# Mutating a nanobody against a DUF3783 protein

The target, a DUF3783 domain-containing protein from Eubacteriales: METVLLYQIKGTKTAVLLKPVLLKLGIRVRIVEPEQYLQSIGFLAGNKAFAESPEAYDGAGFDEPMMVMAGFSERKLDLFLTEMRRKKVPPIALKAIVTTQNQAWNSLQLYRELKEEHEKMKSYRK

The starting nanobody: QVQLQESGGGLVQAGGSLRLSCAASGRISKLYGPGWYRQAPGKERELVATITLFGRTKYADSVRGRFTIARDNAKNTVYLQMNSLNPEDTAVYYCNAGVITGFAVSDYDYWGQGTQVTVSS

Backbone model:
Amino acid sequence: METVLLYQIKGTKTAVLLKPVLLKLGIRVRIVEPEQYLQSIGFLAGNKAFAESPEAYDGAGFDEPMMVMAGFSERKLDLFLTEMRRKKVPPIALKAIVTTQNQAWNSLQLYRELKEEHEKMKSYRK
Amino acid sequence: QVQLQESGGGLVQAGGSLRLSCAASGRISKLYGPGWYRQAPGKERELVATITLFGRTKYADSVRGRFTIARDNAKNTVYLQMNSLNPEDTAVYYCNAGVITGFAVSDYDYWGQGTQVTVSS
């Protein structure tokens, strides 16, 4: 089942507009709180092969919105992104697809890798 | 770095045809929601055509039946075939898309620099 992990999005216009899109498409949602940032992405996404970590995170974390998409087919991903645009959901700069490799990462590692990749993706924008 | 580059514009007589191309470069694995937009002098940019990954298309009413959007996923390239051109089609044409590089997914905020299409009577 498709699952979206959402970070640092509470109280935003994005959260308000994103909810109907997720409901329409039958996409499961998990809000990830800072205490869970040391959990593997696989565990957070509901992959039973990944065990829950006993350690809670108590550090600073990060303060940017991030969205992580797990279990999406190419068809469902295209549909979701298109519907977000159609419904004028504000952009979420940091978006990631869960892969075999990154599902073993925790949220802090994913954030750092995604931020780095996002900087590489910056190009001509108008 | 990720870039979108338009080509294929130029000057053409009314009734003629042009084929625009939008090529993606850099570390792009896939384009999402690519489309063509145009902006005539003194007007706002308007949607011309879009195409989904699975080939569903949408066209502005003013170009329906005359323009055809297509994509080549292997080349990360999107095309706009423009037939039966008239002076009202004169504009700068831009491509726009979201991109995926590895596990990272962008917004629909990647734009090309534009290519001029001029249709003379």

The site spans target helices bearing Asp78, Arg85 and Glu117, and a strand running from Lys95 to Ile97, which pairs with the nanobody's CDR3 loop. Numbering is sequential along each chain, and residues belong to the binder unless marked as the target's. Every structure and binding effect here is computed, not measured.

## P34A/Y108I

Problem: Is P34A/Y108I expected to increase the starting nanobody's affinity?

Solution: Yes, an increase is expected, and this candidate becomes the incumbent. In CDR3, Tyr108 lies against target Leu81 and Arg85; the smaller Ile108 touches only the arginine. CDR1 position 34 has no lasting contact either way, but removing proline may free the backbone: Gly33 now hydrogen-bonds to target Arg85, and Thr52 and Phe54 to target Asp78.

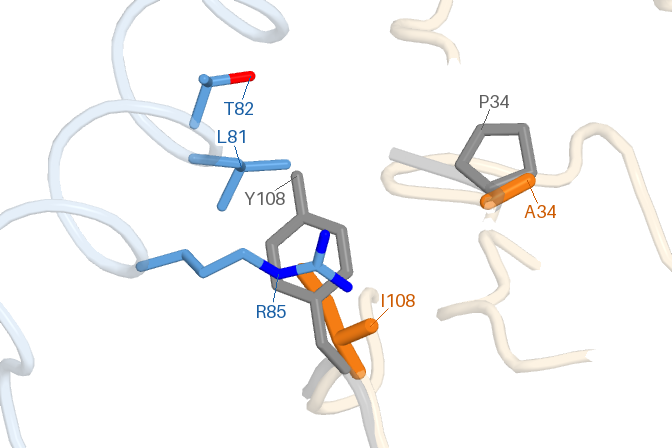
Y108I and P34A beside target Leu81, Thr82 and Arg85, with old side chains gray, new ones orange and target residues blue. The close-ups each come from a single predicted structure, whose polar contacts are dashed; a bond that most other predictions lack is treated as absent in the text.

## T52R/D107W

Problem: For binding, is T52R/D107W an upgrade or a downgrade?

Solution: A large predicted downgrade. In CDR2, Arg52 touches target Asp78 but lacks threonine's hydrogen bond. In CDR3, Trp107 trades aspartate's salt bridge with target Lys95 and hydrogen bond to target Ile92 for packing and a backbone bond. The nanobody shifts, perhaps to accommodate two bulkier residues.

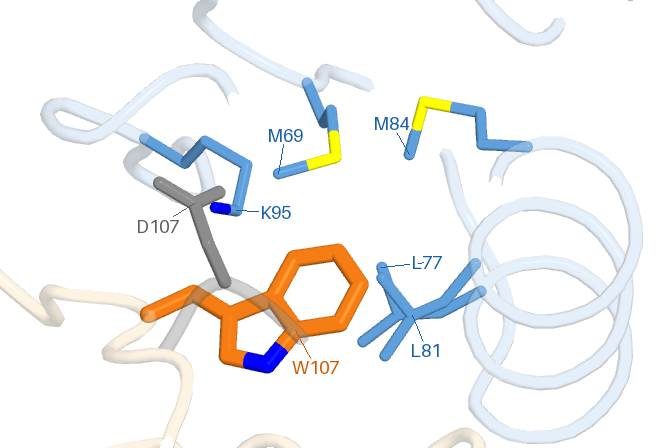
D107W near target Leu81 and Lys95, with the old binder overlaid on the new pose.

## I28V/G33L

Problem: What verdict does I28V/G33L earn for binding?

Solution: Favourable; predicted binding rises, and both CDR1 mutations are kept. Gly33 offers a backbone bond to target Arg85, whereas Leu33 lays a nonpolar side chain against target Thr82 and Arg85. Arg56 also gains a salt bridge with target Asp78. Position 28 makes no stable contact, so leucine is the likelier contributor.

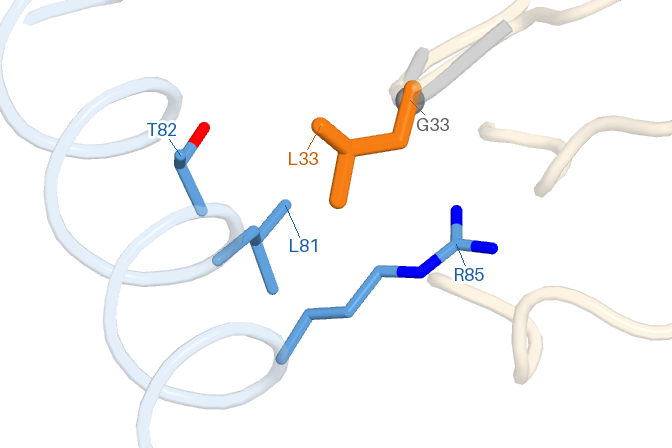
G33L beside target Leu81, Thr82 and Arg85.

## T52H/V99I

Problem: How does T52H/V99I stack up against the incumbent?

Solution: Behind it in predicted binding. His52 still hydrogen-bonds to target Asp78 and adds packing, while CDR3's Ile99, like valine, touches target Met121. Backbone bonds from Phe54 and Val2 to those same target residues disappear, so the larger side chains may displace their neighbours.

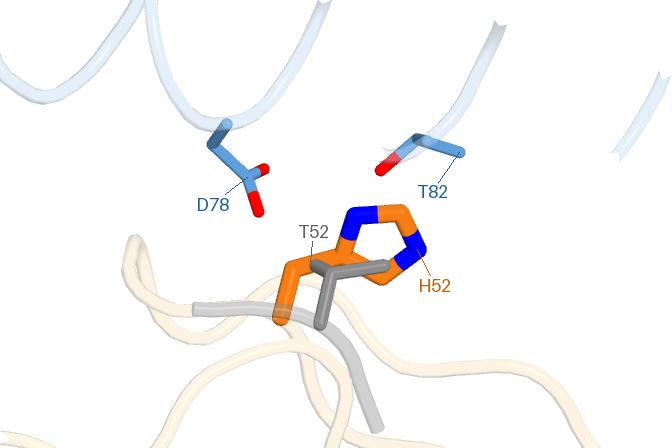
T52H beside target Asp78 and Thr82.

## R56D/D107Y

Problem: What is the net effect of R56D/D107Y on binding?

Solution: A large computed loss. CDR2 position 56 switches its salt bridge from target Asp78 to target Arg75. Tyr107 rests on target Leu81, abandoning aspartate's contacts with target Pro91, Ile92 and Lys95. A second steep fall on replacing Asp107 suggests that its charge matters, though neither candidate isolates it.

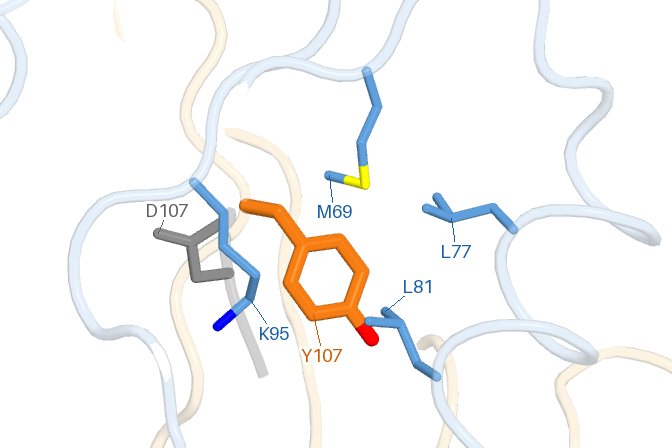
D107Y near target Leu81 and Lys95, with the old binder overlaid on the new pose.

## L33Y/S106T

Problem: Is binding enhanced by L33Y/S106T?

Solution: No, it is predicted to diminish. Tyr33 keeps leucine's contact with target Arg85 but loses target Thr82, perhaps because a flat ring fits less well. In CDR3, Thr106 touches target Met121 and lacks serine's backbone bond to target Lys95.

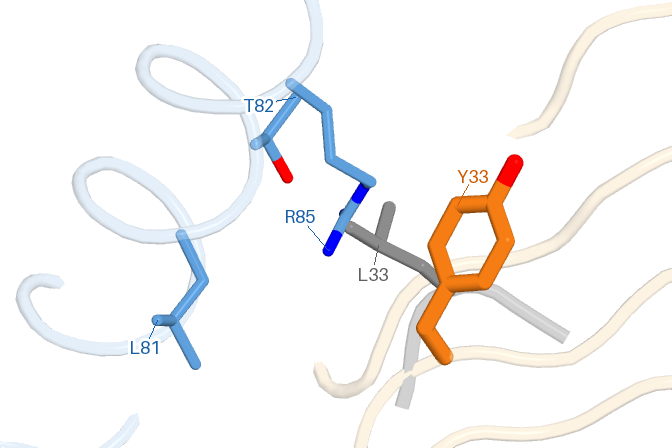
L33Y beside target Leu81, Thr82 and Arg85.

## L33G/A34P

Problem: Is L33G/A34P expected to raise affinity?

Solution: No; a large decrease is expected. Both positions revert to their starting residues. Gly33 only grazes the surface leucine covers, and Thr52 loses its bond to target Asp78. Position 34 still has no lasting contact, so any effect of proline probably comes through loop shape.

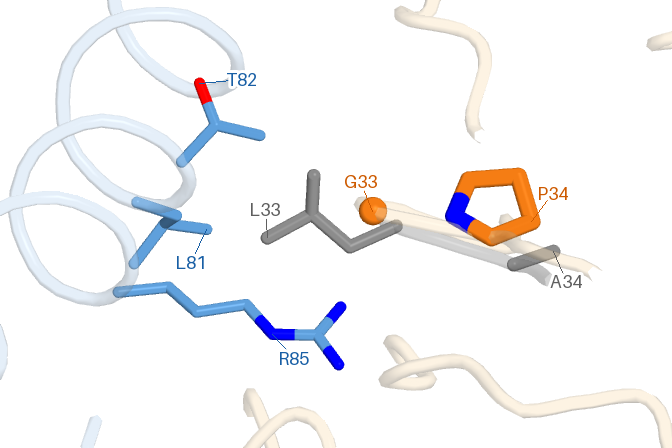
L33G and A34P near target Leu81, Thr82 and Arg85.

## L33W/S106A

Problem: Does L33W/S106A upgrade or downgrade binding?

Solution: It is a predicted downgrade. Like tyrosine, Trp33 meets target Arg85 but misses target Thr82. Ala106 loses the backbone bond to target Lys95, and neighbouring Val105 leaves target Met69 and Leu81, which suggests a less snug CDR3.

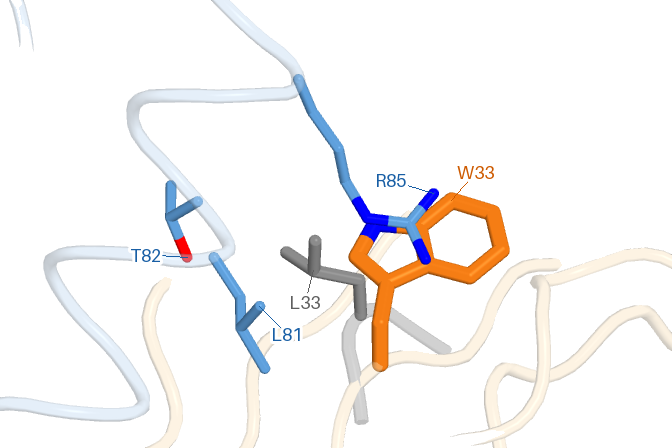
L33W beside target Leu81, Thr82 and Arg85.

## L33V/V105L

Problem: What verdict would you give L33V/V105L?

Solution: Strongly unfavourable; modelled binding drops sharply. Val33 seems too short to replace leucine and merely brushes target Arg85. In CDR3, Leu105 retains valine's contacts with target Met69, Leu81, Lys95 and Ile97, although its extra bulk could still carry a cost. Gln1 and Val2 also lose backbone bonds to the target.

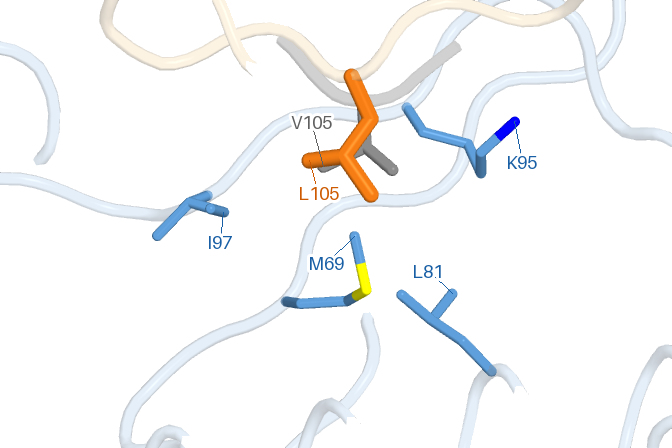
V105L among target Met69, Leu81, Lys95 and Ile97.

## L33M/D109R

Problem: What is the net effect of adding L33M/D109R to the incumbent?

Solution: A net loss in predicted binding. Met33 preserves leucine's contacts and adds target Leu81. In CDR3, Asp109 scarcely reaches target Arg125, whereas Arg109 sits close to target Arg85, which loses its hydrogen bond with binder Tyr37. Repulsion between the positive charges is a plausible cause.

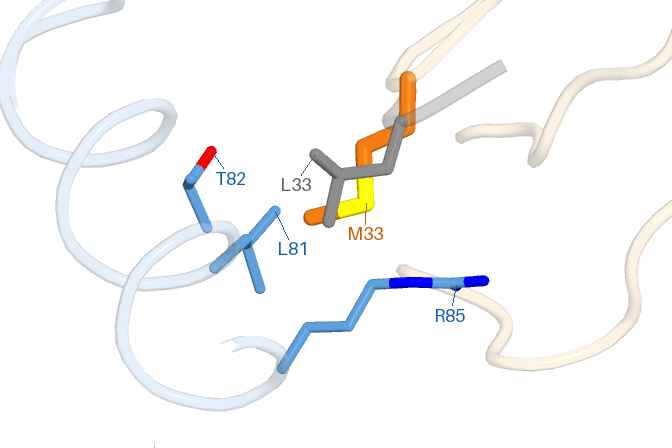
L33M beside target Leu81, Thr82 and Arg85.

## S29D/F54I

Problem: Does S29D/F54I enhance binding?

Solution: Yes, predicted binding is enhanced, making this the new incumbent. In CDR2, Ile54 covers target Glu74, Arg75 and Asp78 as phenylalanine does, minus a backbone bond. Its smaller size may let Leu53 settle into its new contacts with target Glu74 and Leu77. CDR1 position 29 has no persistent partner before or after, and each mutation's share is unknown.

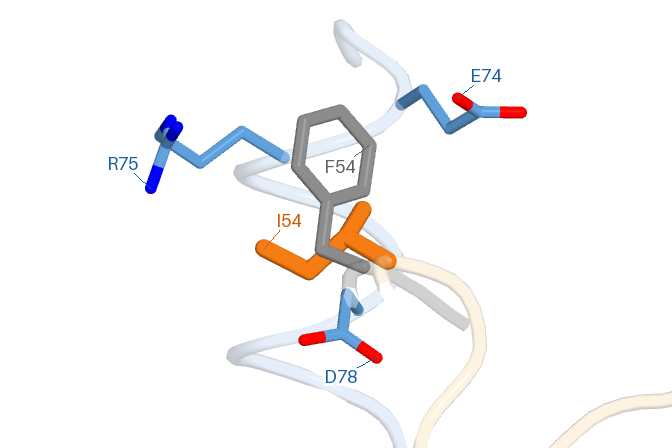
F54I beside target Glu74, Arg75 and Asp78.

## L33G/T101V

Problem: Should L33G/T101V increase affinity?

Solution: No; a decrease is expected. Gly33 keeps a backbone bond to target Arg85 but forfeits leucine's packing against target Leu81, Thr82 and Arg85. In CDR3, Val101 retains threonine's contact with target Met121 and adds target Glu117, apparently without making up the difference.

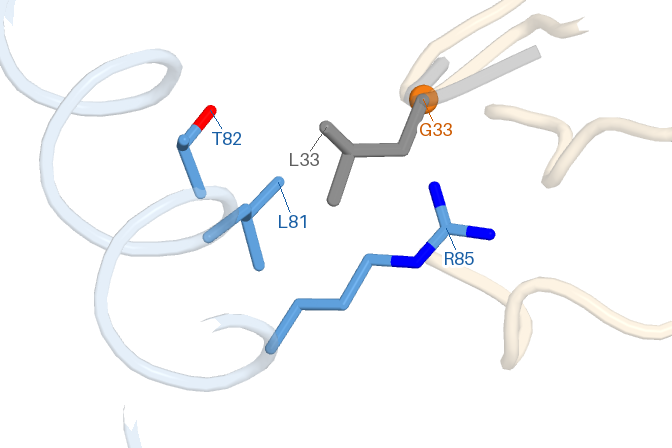
L33G beside target Leu81, Thr82 and Arg85.

## F103T/V105D

Problem: Is F103T/V105D an upgrade or a downgrade for binding?

Solution: A severe predicted downgrade. In the incumbent's CDR3, Phe103 nestles among target Ala96, Trp105, Leu110, Glu113 and Leu114, while Val105 covers another largely nonpolar patch. The candidate cannot be placed reliably, so its contacts are unknown. Removing the ring and putting a charge against nonpolar residues probably undermines the loop's hold.

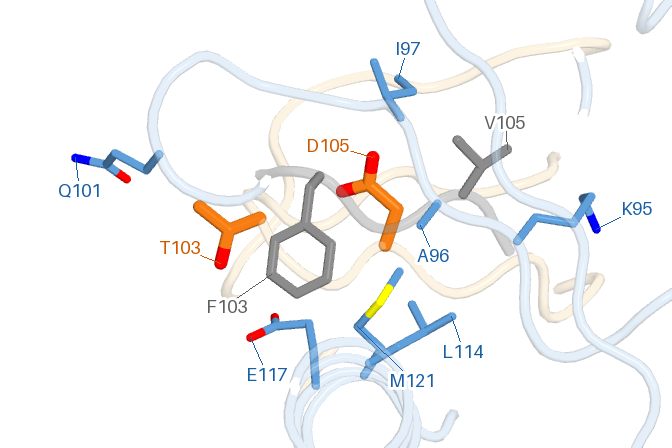
F103T and V105D near target Lys95, Ile97 and Leu114, with the candidate overlaid on the incumbent's pose.

## R27H/I108L

Problem: How does R27H/I108L compare with the incumbent on binding?

Solution: Roughly level in the prediction, so the incumbent stays. In CDR1, His27 replaces arginine's salt bridge to target Glu117 with a hydrogen bond, but also removes a positive charge near target Lys120; these effects may cancel. Leu108 lies against target Arg85 just as isoleucine does.

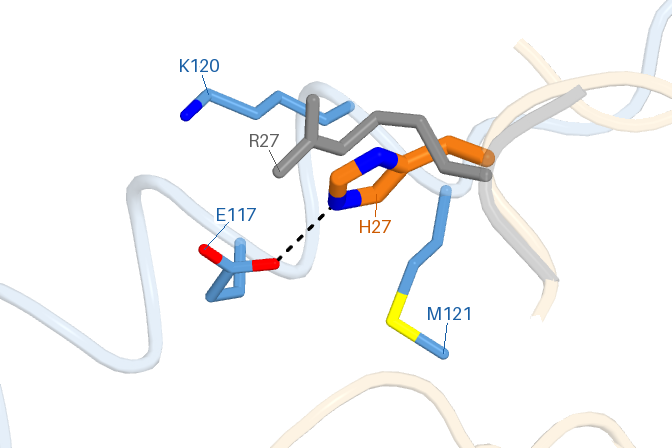
R27H beside target Glu117, Lys120 and Met121.

## Y32Q/A104K

Problem: What net change in binding comes with Y32Q/A104K?

Solution: A large predicted loss. CDR1's Gln32 keeps tyrosine's contact with target Leu81. In CDR3, Ala104 touches only target Glu117, while Lys104 also reaches target Ala93, Leu114, His118 and Met121. These added contacts do not explain the fall. Burying lysine's charge may be costly, and Leu33 loses its packing against target Leu81 and Thr82.

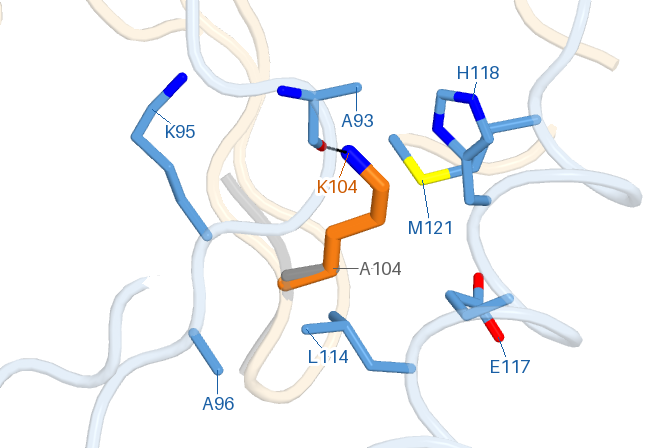
A104K among target Ala93, Leu114, Glu117, His118 and Met121.

## L33P/S106A

Problem: Is binding enhanced by L33P/S106A?

Solution: No, computed binding is greatly diminished. Pro33 still touches target Arg85 but loses the backbone bond to it, along with target Leu81 and Thr82; its rigid ring may distort CDR1. Ala106 touches target Met121 and again lacks serine's backbone bond to target Lys95.

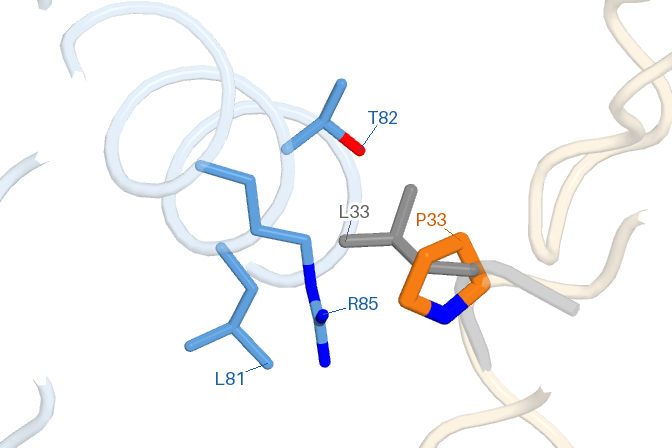
L33P beside target Leu81, Thr82 and Arg85.

## What this target wants

The best design carries I28V/S29D/G33L/P34A/F54I/Y108I. It is predicted to bind far better than the starting nanobody, with a confidently modelled interface.

Its sequence: QVQLQESGGGLVQAGGSLRLSCAASGRVDKLYLAGWYRQAPGKERELVATITLIGRTKYADSVRGRFTIARDNAKNTVYLQMNSLNPEDTAVYYCNAGVITGFAVSDIDYWGQGTQVTVSS

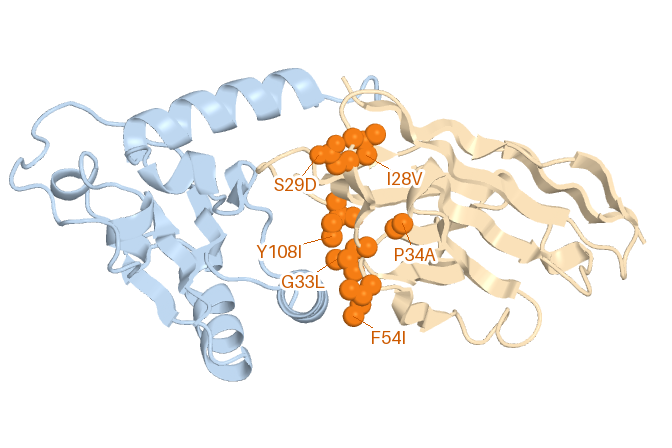
The final complex, with the target pale blue, the binder pale orange and side chains that differ from the start as orange spheres.

Because the mutations come in pairs, preferences at single positions are inferences. The predictions favour a CDR3 that pairs with the target strand, with aromatic Phe103 and compact Val105 on nonpolar patches and a small Ala104 between them. Ser106 and acidic Asp107 engage target Lys95.

Along the target helix from Glu74 to Arg85, they favour aliphatic side chains: leucine at 33, isoleucine at 54, and isoleucine or leucine at 108. Alanine appears preferable to proline at 34, and small, polar Thr52 suits target Asp78.

They argue against shortening Leu33 or giving it a ring, enlarging Thr52, replacing Asp107 with an aromatic residue, putting charges at 104 or 105, and bringing a positive charge at 109 close to target Arg85.